Biochemist: The target is a histidine triad domain protein from Erysipelothrix: MTLFEKIINREIPAKIIWEDEDVIAFLDISQATQGHTLVVPKLATESVLTATPEVVSKVNCTAQMLSLKLMETFGATGVNILTNANEVSGQTVPHYHVHVIPRYDTDELKFVPLQKDHDLDAVYKTYQEKNLTF

The starting nanobody, numbered sequentially, is: EVQLVESGGGVVQPGGSLRLSCAASGFFLIFFDNYWYRQAAGIERELIASIKVSENIDYVDSVKGRFTISRDNSENTMYLQMNSLRAEDTGLYYCAAKQPTEIPGVEVPEYWGQGTLVTVSS

Backbone model:
């Protein structure tokens, strides 16, 4: 049973802001920005990579609706919608969830690639050789 | 307002057992990655056991099969059951809790207890 299943079952408390038959949304305790919210399907699956298209659609539509609501409520002028799949990408709870992160300033969060210089033509050539062979 | 308080340390003979407790107040342990550390005199603090928000449990090799980490969410308390104690297990035992984060660059709270002394002597 995942941490989020325990929240869904009311075994542990959370600041729930939206819920229907398929989806629950509650405030992330870290509040990376004001209003930082998690959108979680009630049907547990490990990540976006293992979810059905129907579940992905319901979660994503809920994230969109909540993004608009949170921007209006808090005066945010943008949003990041983020899901991490697998530990290497920073996933900490093995239950598909989407972060809705209202944005107020360009400097409050930065997503900075720190690694290799990737040659676009070489990347495309690799893709063509391996994925477009017919 | 936020506290971790260890208890259950003491003096025990080799081969004996102790159960350490770590009680949290001001936050819920289940939302945090939870850790036990130990520190022998003159040595750097060593991570020995953890239970993550993912429910993953890990141990350092020297305590595997002898120590068991657990958590009682209704008491907001973490435990370390230590069996088959050895002289090298002597030290100060600390509990710690760190809030996990999935967002790059976000500083997160980390809390520490004061430590409880375990002495294994014949």
């Amino acid at each position: 049973m995942t941490l989020f299943e325990k929240i869904i079952n009311r075994e542990i408390p959370a600041k729930i802001i939206w819920e229907d038959e398929d989806v629950i949304a509650f405030l992330d305790i870290s509040q990376a920005t004001q209003g930082h919210t998690l959108v979680v399907p009630k049907l547990a699956t490990e990540s976006v990579l293992t979810a059905t298209p129907e579940v992905v659609s319901k979660v994503n539509c809920t994230a969109q609706m909540l993004s608009l609501k949170l921007m209006e409520t808090f005066g945010a002028t943008g949003v990041n919608i983020l899901t991490n799949a697998n530990e290497v990408s920073g996933q900490t709870v093995p239950h598909y969830h989407v972060h809705v992160i209202p944005r107020y300033d360009t400097d409050e969060l930065k997503f900075v690639p720190l690694q290799k210089d990737h040659d676009l033509d070489a990347v495309y050539k690799t893709y063509q050789e391996k994925n477009l062979t017919f | 307002e936020v506290q971790l308080v260890e208890s259950g340390g003491g003096v025990v003979q080799p081969g004996g057992s102790l159960r350490l407790s770590c009680a949290a107040s001001g936050f819920f342990l289940i939302f945090f990655d939870n850790y036990w550390y130990r520190q022998a005199a003159g040595i750097e603090r060593e991570l020995i056991a953890s239970i993550k928000v993912s429910e993953n449990i890990d141990y350092v090799d020297s305590v595997k099969g002898r120590f068991t980490i657990s958590r009682d969410n209704s008491e907001n308390t973490m435990y370390l059951q230590m069996n088959s104690l050895r002289a090298e297990d002597t030290g100060l035992y600390y509990c710690a809790a760190k809030q996990p984060t999935e967002i790059p660059g976000v500083e997160v709270p980390e809390y520490w207890g004061q430590g409880t002394l375990v002495t294994v002597s014949s």

Structural biologist: All structures and effects on binding here are computed from predicted interfaces, not measured.

Biochemist: Is p.Val53Trp, in the binder's CDR2, bad news for binding?

Structural biologist: Yes, the prediction is far worse. Val53 only grazes the target's Leu3, Thr92 and Val93, and with tryptophan no reliable pose emerges. There may be too little room for its rings.

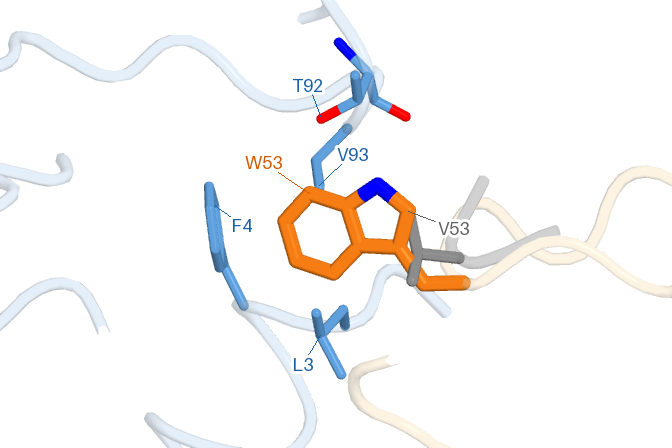
The p.Val53Trp variant overlaid on the parent pose, with the old side chain gray, the new one orange and target Leu3, Thr92 and Val93 blue. The close-ups each come from a single predicted structure, whose polar contacts are dashed; the text goes by what most predictions agree on, which may be fewer bonds.

Biochemist: Should I expect p.Phe28Asp in CDR1, together with p.Val53Lys, to boost binding?

Structural biologist: No, expect a steep decline. Phe28 rests against target Pro13 in the parent sequence, while this variant cannot be placed confidently. Both swaps put charges beside largely nonpolar surfaces, so either could be responsible.

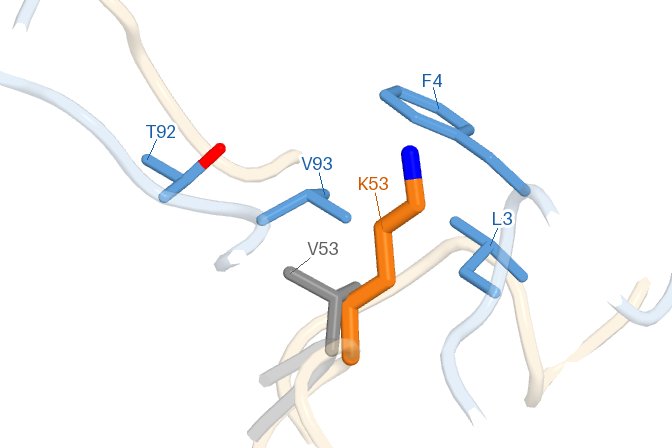
The p.Val53Lys swap overlaid on the parent pose, near target Leu3, Thr92 and Val93.

Biochemist: What happens when CDR3 carries p.Glu102Tyr?

Structural biologist: Predicted binding deteriorates sharply. Glu102 hydrogen-bonds to target Thr92, His97 and His99, and through its backbone to Asn84. Tyrosine yields no dependable pose, presumably because a bulky ring cannot replace a carboxylate in that network.

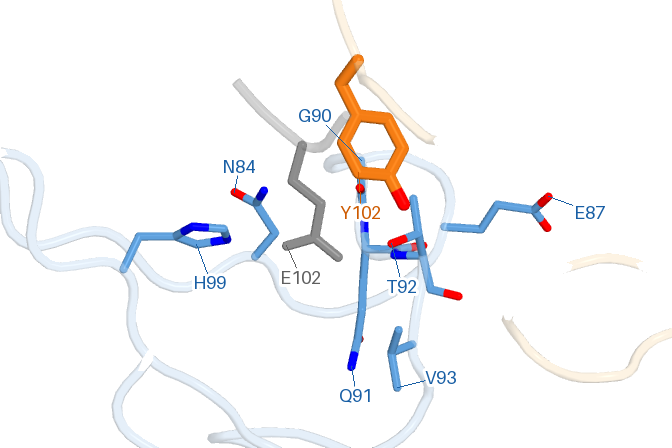
The p.Glu102Tyr variant overlaid on the parent pose, near target Asn84, Thr92 and His99.

Biochemist: Does p.Glu55Phe, in CDR2, weaken or strengthen the grip?

Structural biologist: It strengthens the predicted grip. A salt bridge to target Lys6 gives way to packing against Thr2, Leu3 and Lys6, and binder Val53 now settles against target Val93. Covering this patch seems worth more than the charge pair. This variant becomes the parent sequence.

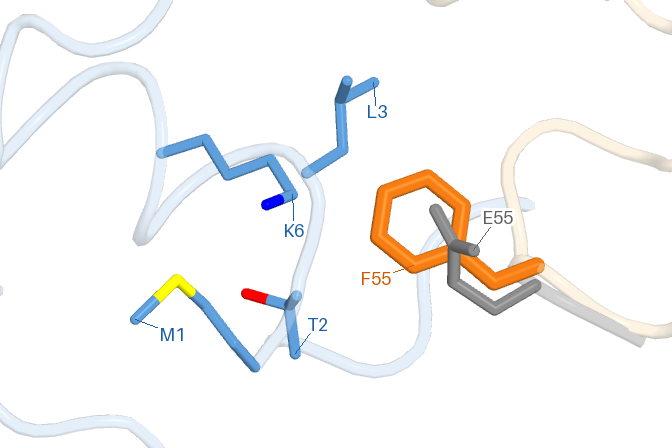
The p.Glu55Phe swap beside target Thr2, Leu3 and Lys6.

Biochemist: Is p.Val106Ile, in CDR3, bad news?

Structural biologist: Neither good nor bad, by prediction. Both side chains touch target Ala32, so the extra carbon finds no new partner. The parent sequence keeps valine.

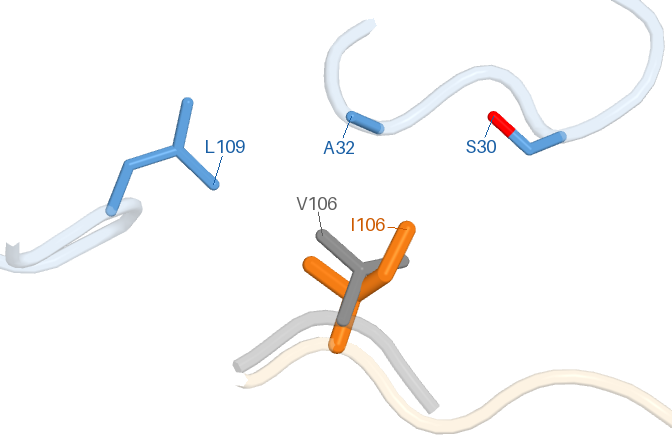
The p.Val106Ile swap near target Ser30, Ala32 and Leu109.

Biochemist: Should I expect a boost from p.Phe28Met?

Structural biologist: Yes, a boost is predicted. Methionine lies against target Pro13 just as phenylalanine does, so the contacts don't explain the gain, though a flexible chain might fit more comfortably. Met28 joins the parent sequence.

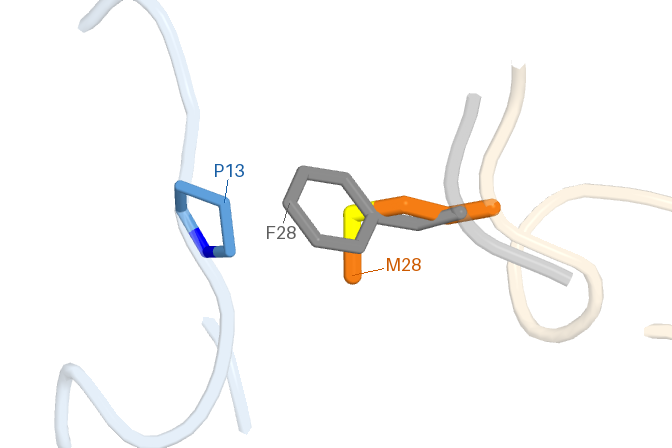
The p.Phe28Met swap beside target Pro13.

Biochemist: What happens to binding with p.Ile103Ser, in CDR3?

Structural biologist: It is expected to deteriorate badly. Ile103 nestles among the target's Ala32, His36, His99, Ile101 and Leu109, whereas the serine variant has no convincing pose. A small polar group probably leaves that pocket unfilled.

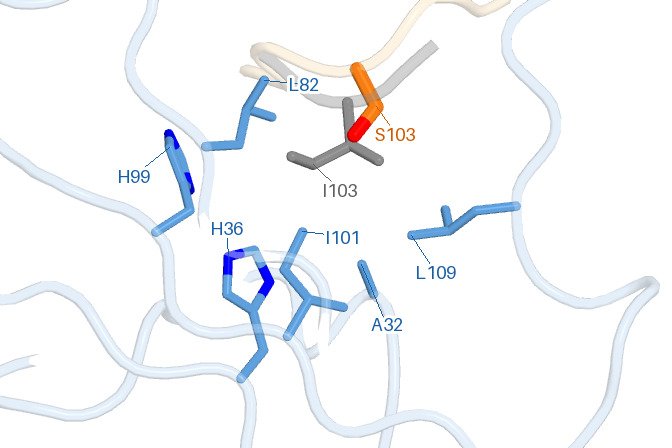
The p.Ile103Ser swap among target Ala32, His36, His99, Ile101 and Leu109.

Biochemist: Does p.Val106Trp loosen or tighten the hold?

Structural biologist: It loosens the modelled hold. Valine only brushes target Ala32 and Leu109 in the current parent sequence. Tryptophan presses against both, but binder Ile103 loses contact with target His99, so the added bulk may disturb the loop's seating.

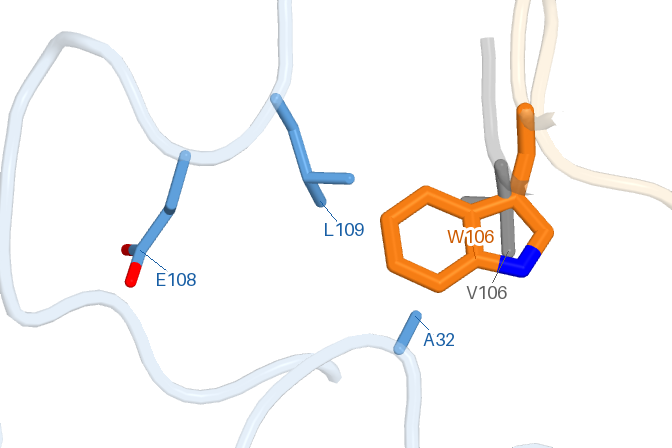
The p.Val106Trp swap near target Ala32, Glu108 and Leu109.

Biochemist: Are p.Gln99Leu and p.Glu107Lys together, both in CDR3, bad news?

Structural biologist: No, the prediction is good news. Binder Gln99 touches target Ile29, while leucine meets both Ile29 and Ser30, and binder Val106 regains its packing against target Ala32. Position 107 makes no lasting contact either way. Leucine plausibly suits the nonpolar Ile29, but neither swap can be credited alone. Both enter the parent sequence.

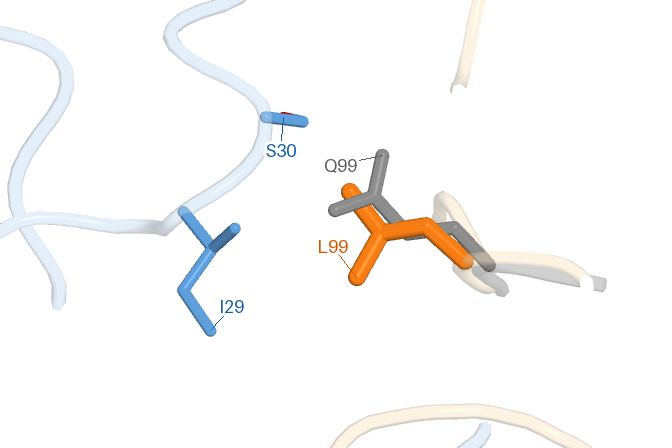
The p.Gln99Leu swap beside target Ile29 and Ser30.

Biochemist: Should I expect p.Ile30Tyr in CDR1, with p.Val53Leu, to help?

Structural biologist: No, expect a large decline. Binder Ile30 contacts target Leu3, Lys6 and Ile12, and tyrosine retains only Ile12. Leucine at 53 keeps target Val93 but gives up Thr92. Binder Met28 also loses target Pro13, and binder Glu102 a hydrogen bond to target Asn84. Either larger side chain might be nudging the binder out of place.

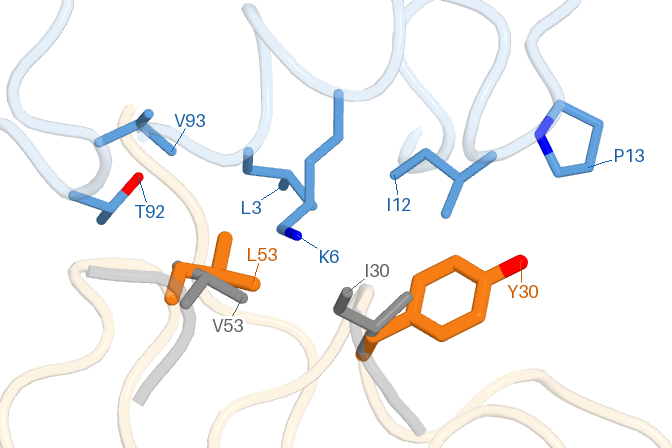
The p.Ile30Tyr and p.Val53Leu swaps with target Leu3, Lys6, Ile12, Thr92 and Val93.

Biochemist: What happens when the binder carries p.Leu99Trp?

Structural biologist: Computed binding deteriorates greatly. Tryptophan meets target Ile29 and Ser30, as leucine does, so the contacts leave the drop unexplained. Its size may be hard to accommodate.

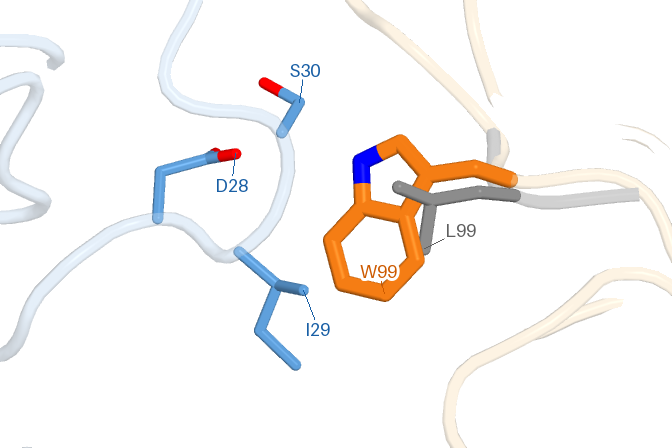
The p.Leu99Trp swap near target Asp28, Ile29 and Ser30.

Biochemist: Does p.Val106Tyr weaken or strengthen the grip?

Structural biologist: It weakens the predicted grip, even though tyrosine keeps the contact with target Ala32 and adds a hydrogen bond to the backbone of target Ser30. Taken with tryptophan here, that suggests aromatic bulk costs more than the new contacts repay.

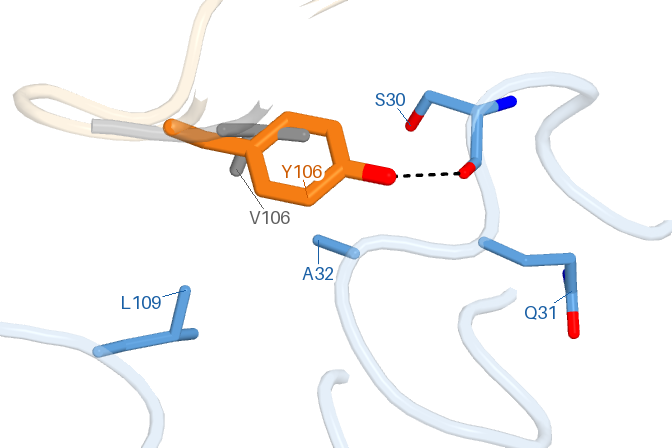
The p.Val106Tyr swap beside target Ser30 and Ala32.

Biochemist: Is p.Ile103Asn bad news?

Structural biologist: Yes, very bad news in the prediction. Asparagine merely skims target Ser30 and the pocket residues that isoleucine sits firmly against. It is close to isoleucine in size, so polarity is probably much of the problem.

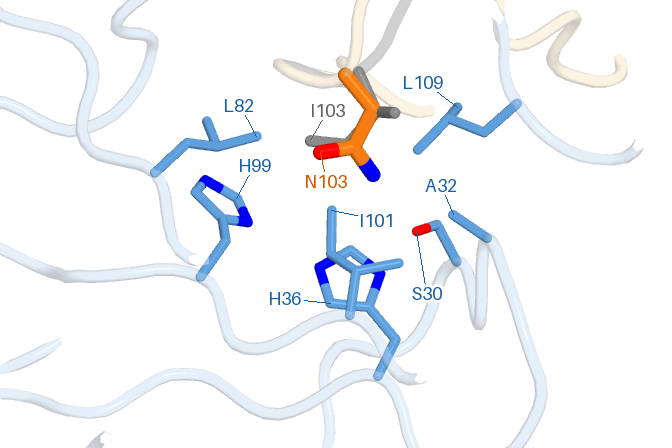
The p.Ile103Asn swap among target Ala32, His36, His99, Ile101 and Leu109.

Biochemist: Should I expect p.Val106Met to boost binding?

Structural biologist: No, expect essentially no change. Methionine reaches target Ser30 as well as Ala32. However, binder Glu102 loses a hydrogen bond to target Asn84, and binder Ile103 its packing against target Ala32 and His99. Gains and losses may cancel, and valine stays.

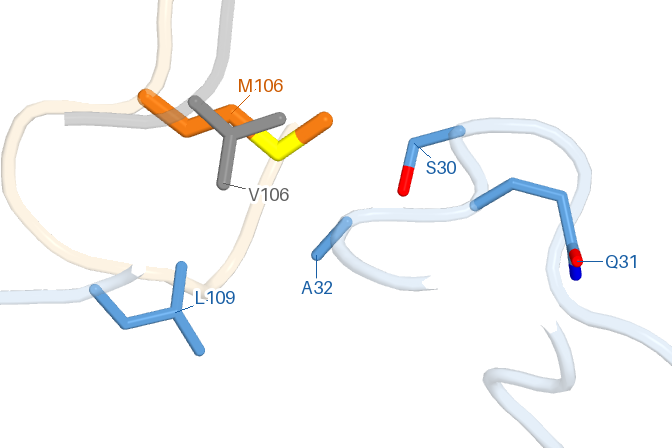
The p.Val106Met swap near target Ser30 and Ala32.

Biochemist: What happens with p.Glu102Gln?

Structural biologist: Predicted binding falls steeply. Glutamate hydrogen-bonds to target Asn84, Thr92, His97 and His99, yet the similarly shaped glutamine gives no trustworthy pose. The site appears to need the negative charge, or two oxygens that accept hydrogen bonds.

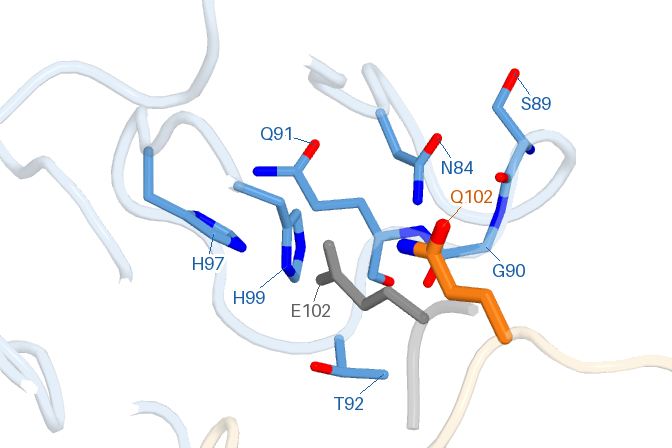
The p.Glu102Gln variant overlaid on the parent pose, near target Asn84, Thr92, His97 and His99.

Biochemist: Do p.Ile30Trp and p.Glu102His together weaken or strengthen the hold?

Structural biologist: They greatly weaken the modelled hold, leaving the binder's placement uncertain. Ile30's fit against target Leu3, Lys6 and Ile12 is at stake, along with Glu102's hydrogen bonds. The other swaps at 102 suggest that losing glutamate could suffice, but tryptophan's share is unknown.

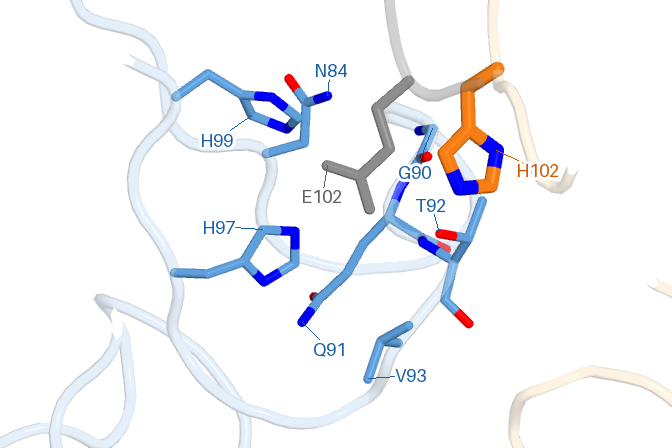
The p.Glu102His swap overlaid on the parent pose, near target Asn84, Thr92, His97 and His99.

Biochemist: Is p.Ile103Met bad news?

Structural biologist: Yes, predicted binding is worse. Methionine keeps target Ala32 and Ile101 and reaches Leu82, but loses His36, His99 and Leu109. The penalty is milder than for the polar swaps, suggesting that the pocket rewards both hydrophobicity and isoleucine's branched shape.

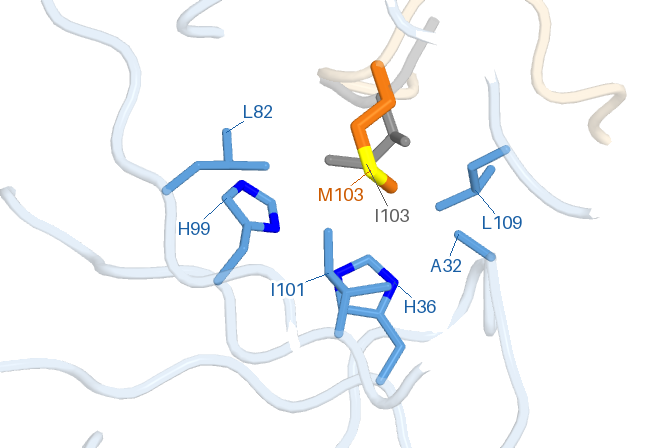
The p.Ile103Met swap among target Ala32, His36, Leu82, His99, Ile101 and Leu109.

Biochemist: Which variant ranks highest overall?

Structural biologist: The one carrying p.Phe28Met, p.Glu55Phe, p.Gln99Leu and p.Glu107Lys. Its interface is confidently predicted and ranks far above the starting one. Its sequence is: EVQLVESGGGVVQPGGSLRLSCAASGFMLIFFDNYWYRQAAGIERELIASIKVSFNIDYVDSVKGRFTISRDNSENTMYLQMNSLRAEDTGLYYCAAKLPTEIPGVKVPEYWGQGTLVTVSS

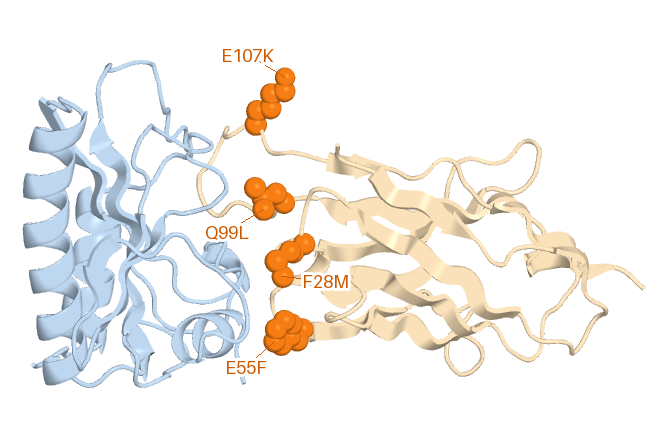
The final complex, with the target pale blue, the binder pale orange and side chains that differ from the start as orange spheres.

Biochemist: What does this target want from a binder?

Structural biologist: The predictions favor two CDR3 anchors: glutamate at 102, hydrogen-bonding to target Asn84, Thr92, His97 and His99, and isoleucine at 103, filling the adjoining pocket. Around them they favor nonpolar packing, with binder Phe55 over target Thr2, Leu3 and Lys6, and binder Met28 against target Ile12 and Pro13. Binder Leu99 beside target Ile29 is also favored, at least when accompanied by binder Lys107.

They support keeping the binder's Ile30 and Val53, although the evidence at 30 comes only from paired swaps. Position 106 tolerates valine, isoleucine or methionine. They argue against replacing Glu102 even with glutamine, and against polar residues at 103, tryptophan at 53 or 99, and aromatic rings at 106.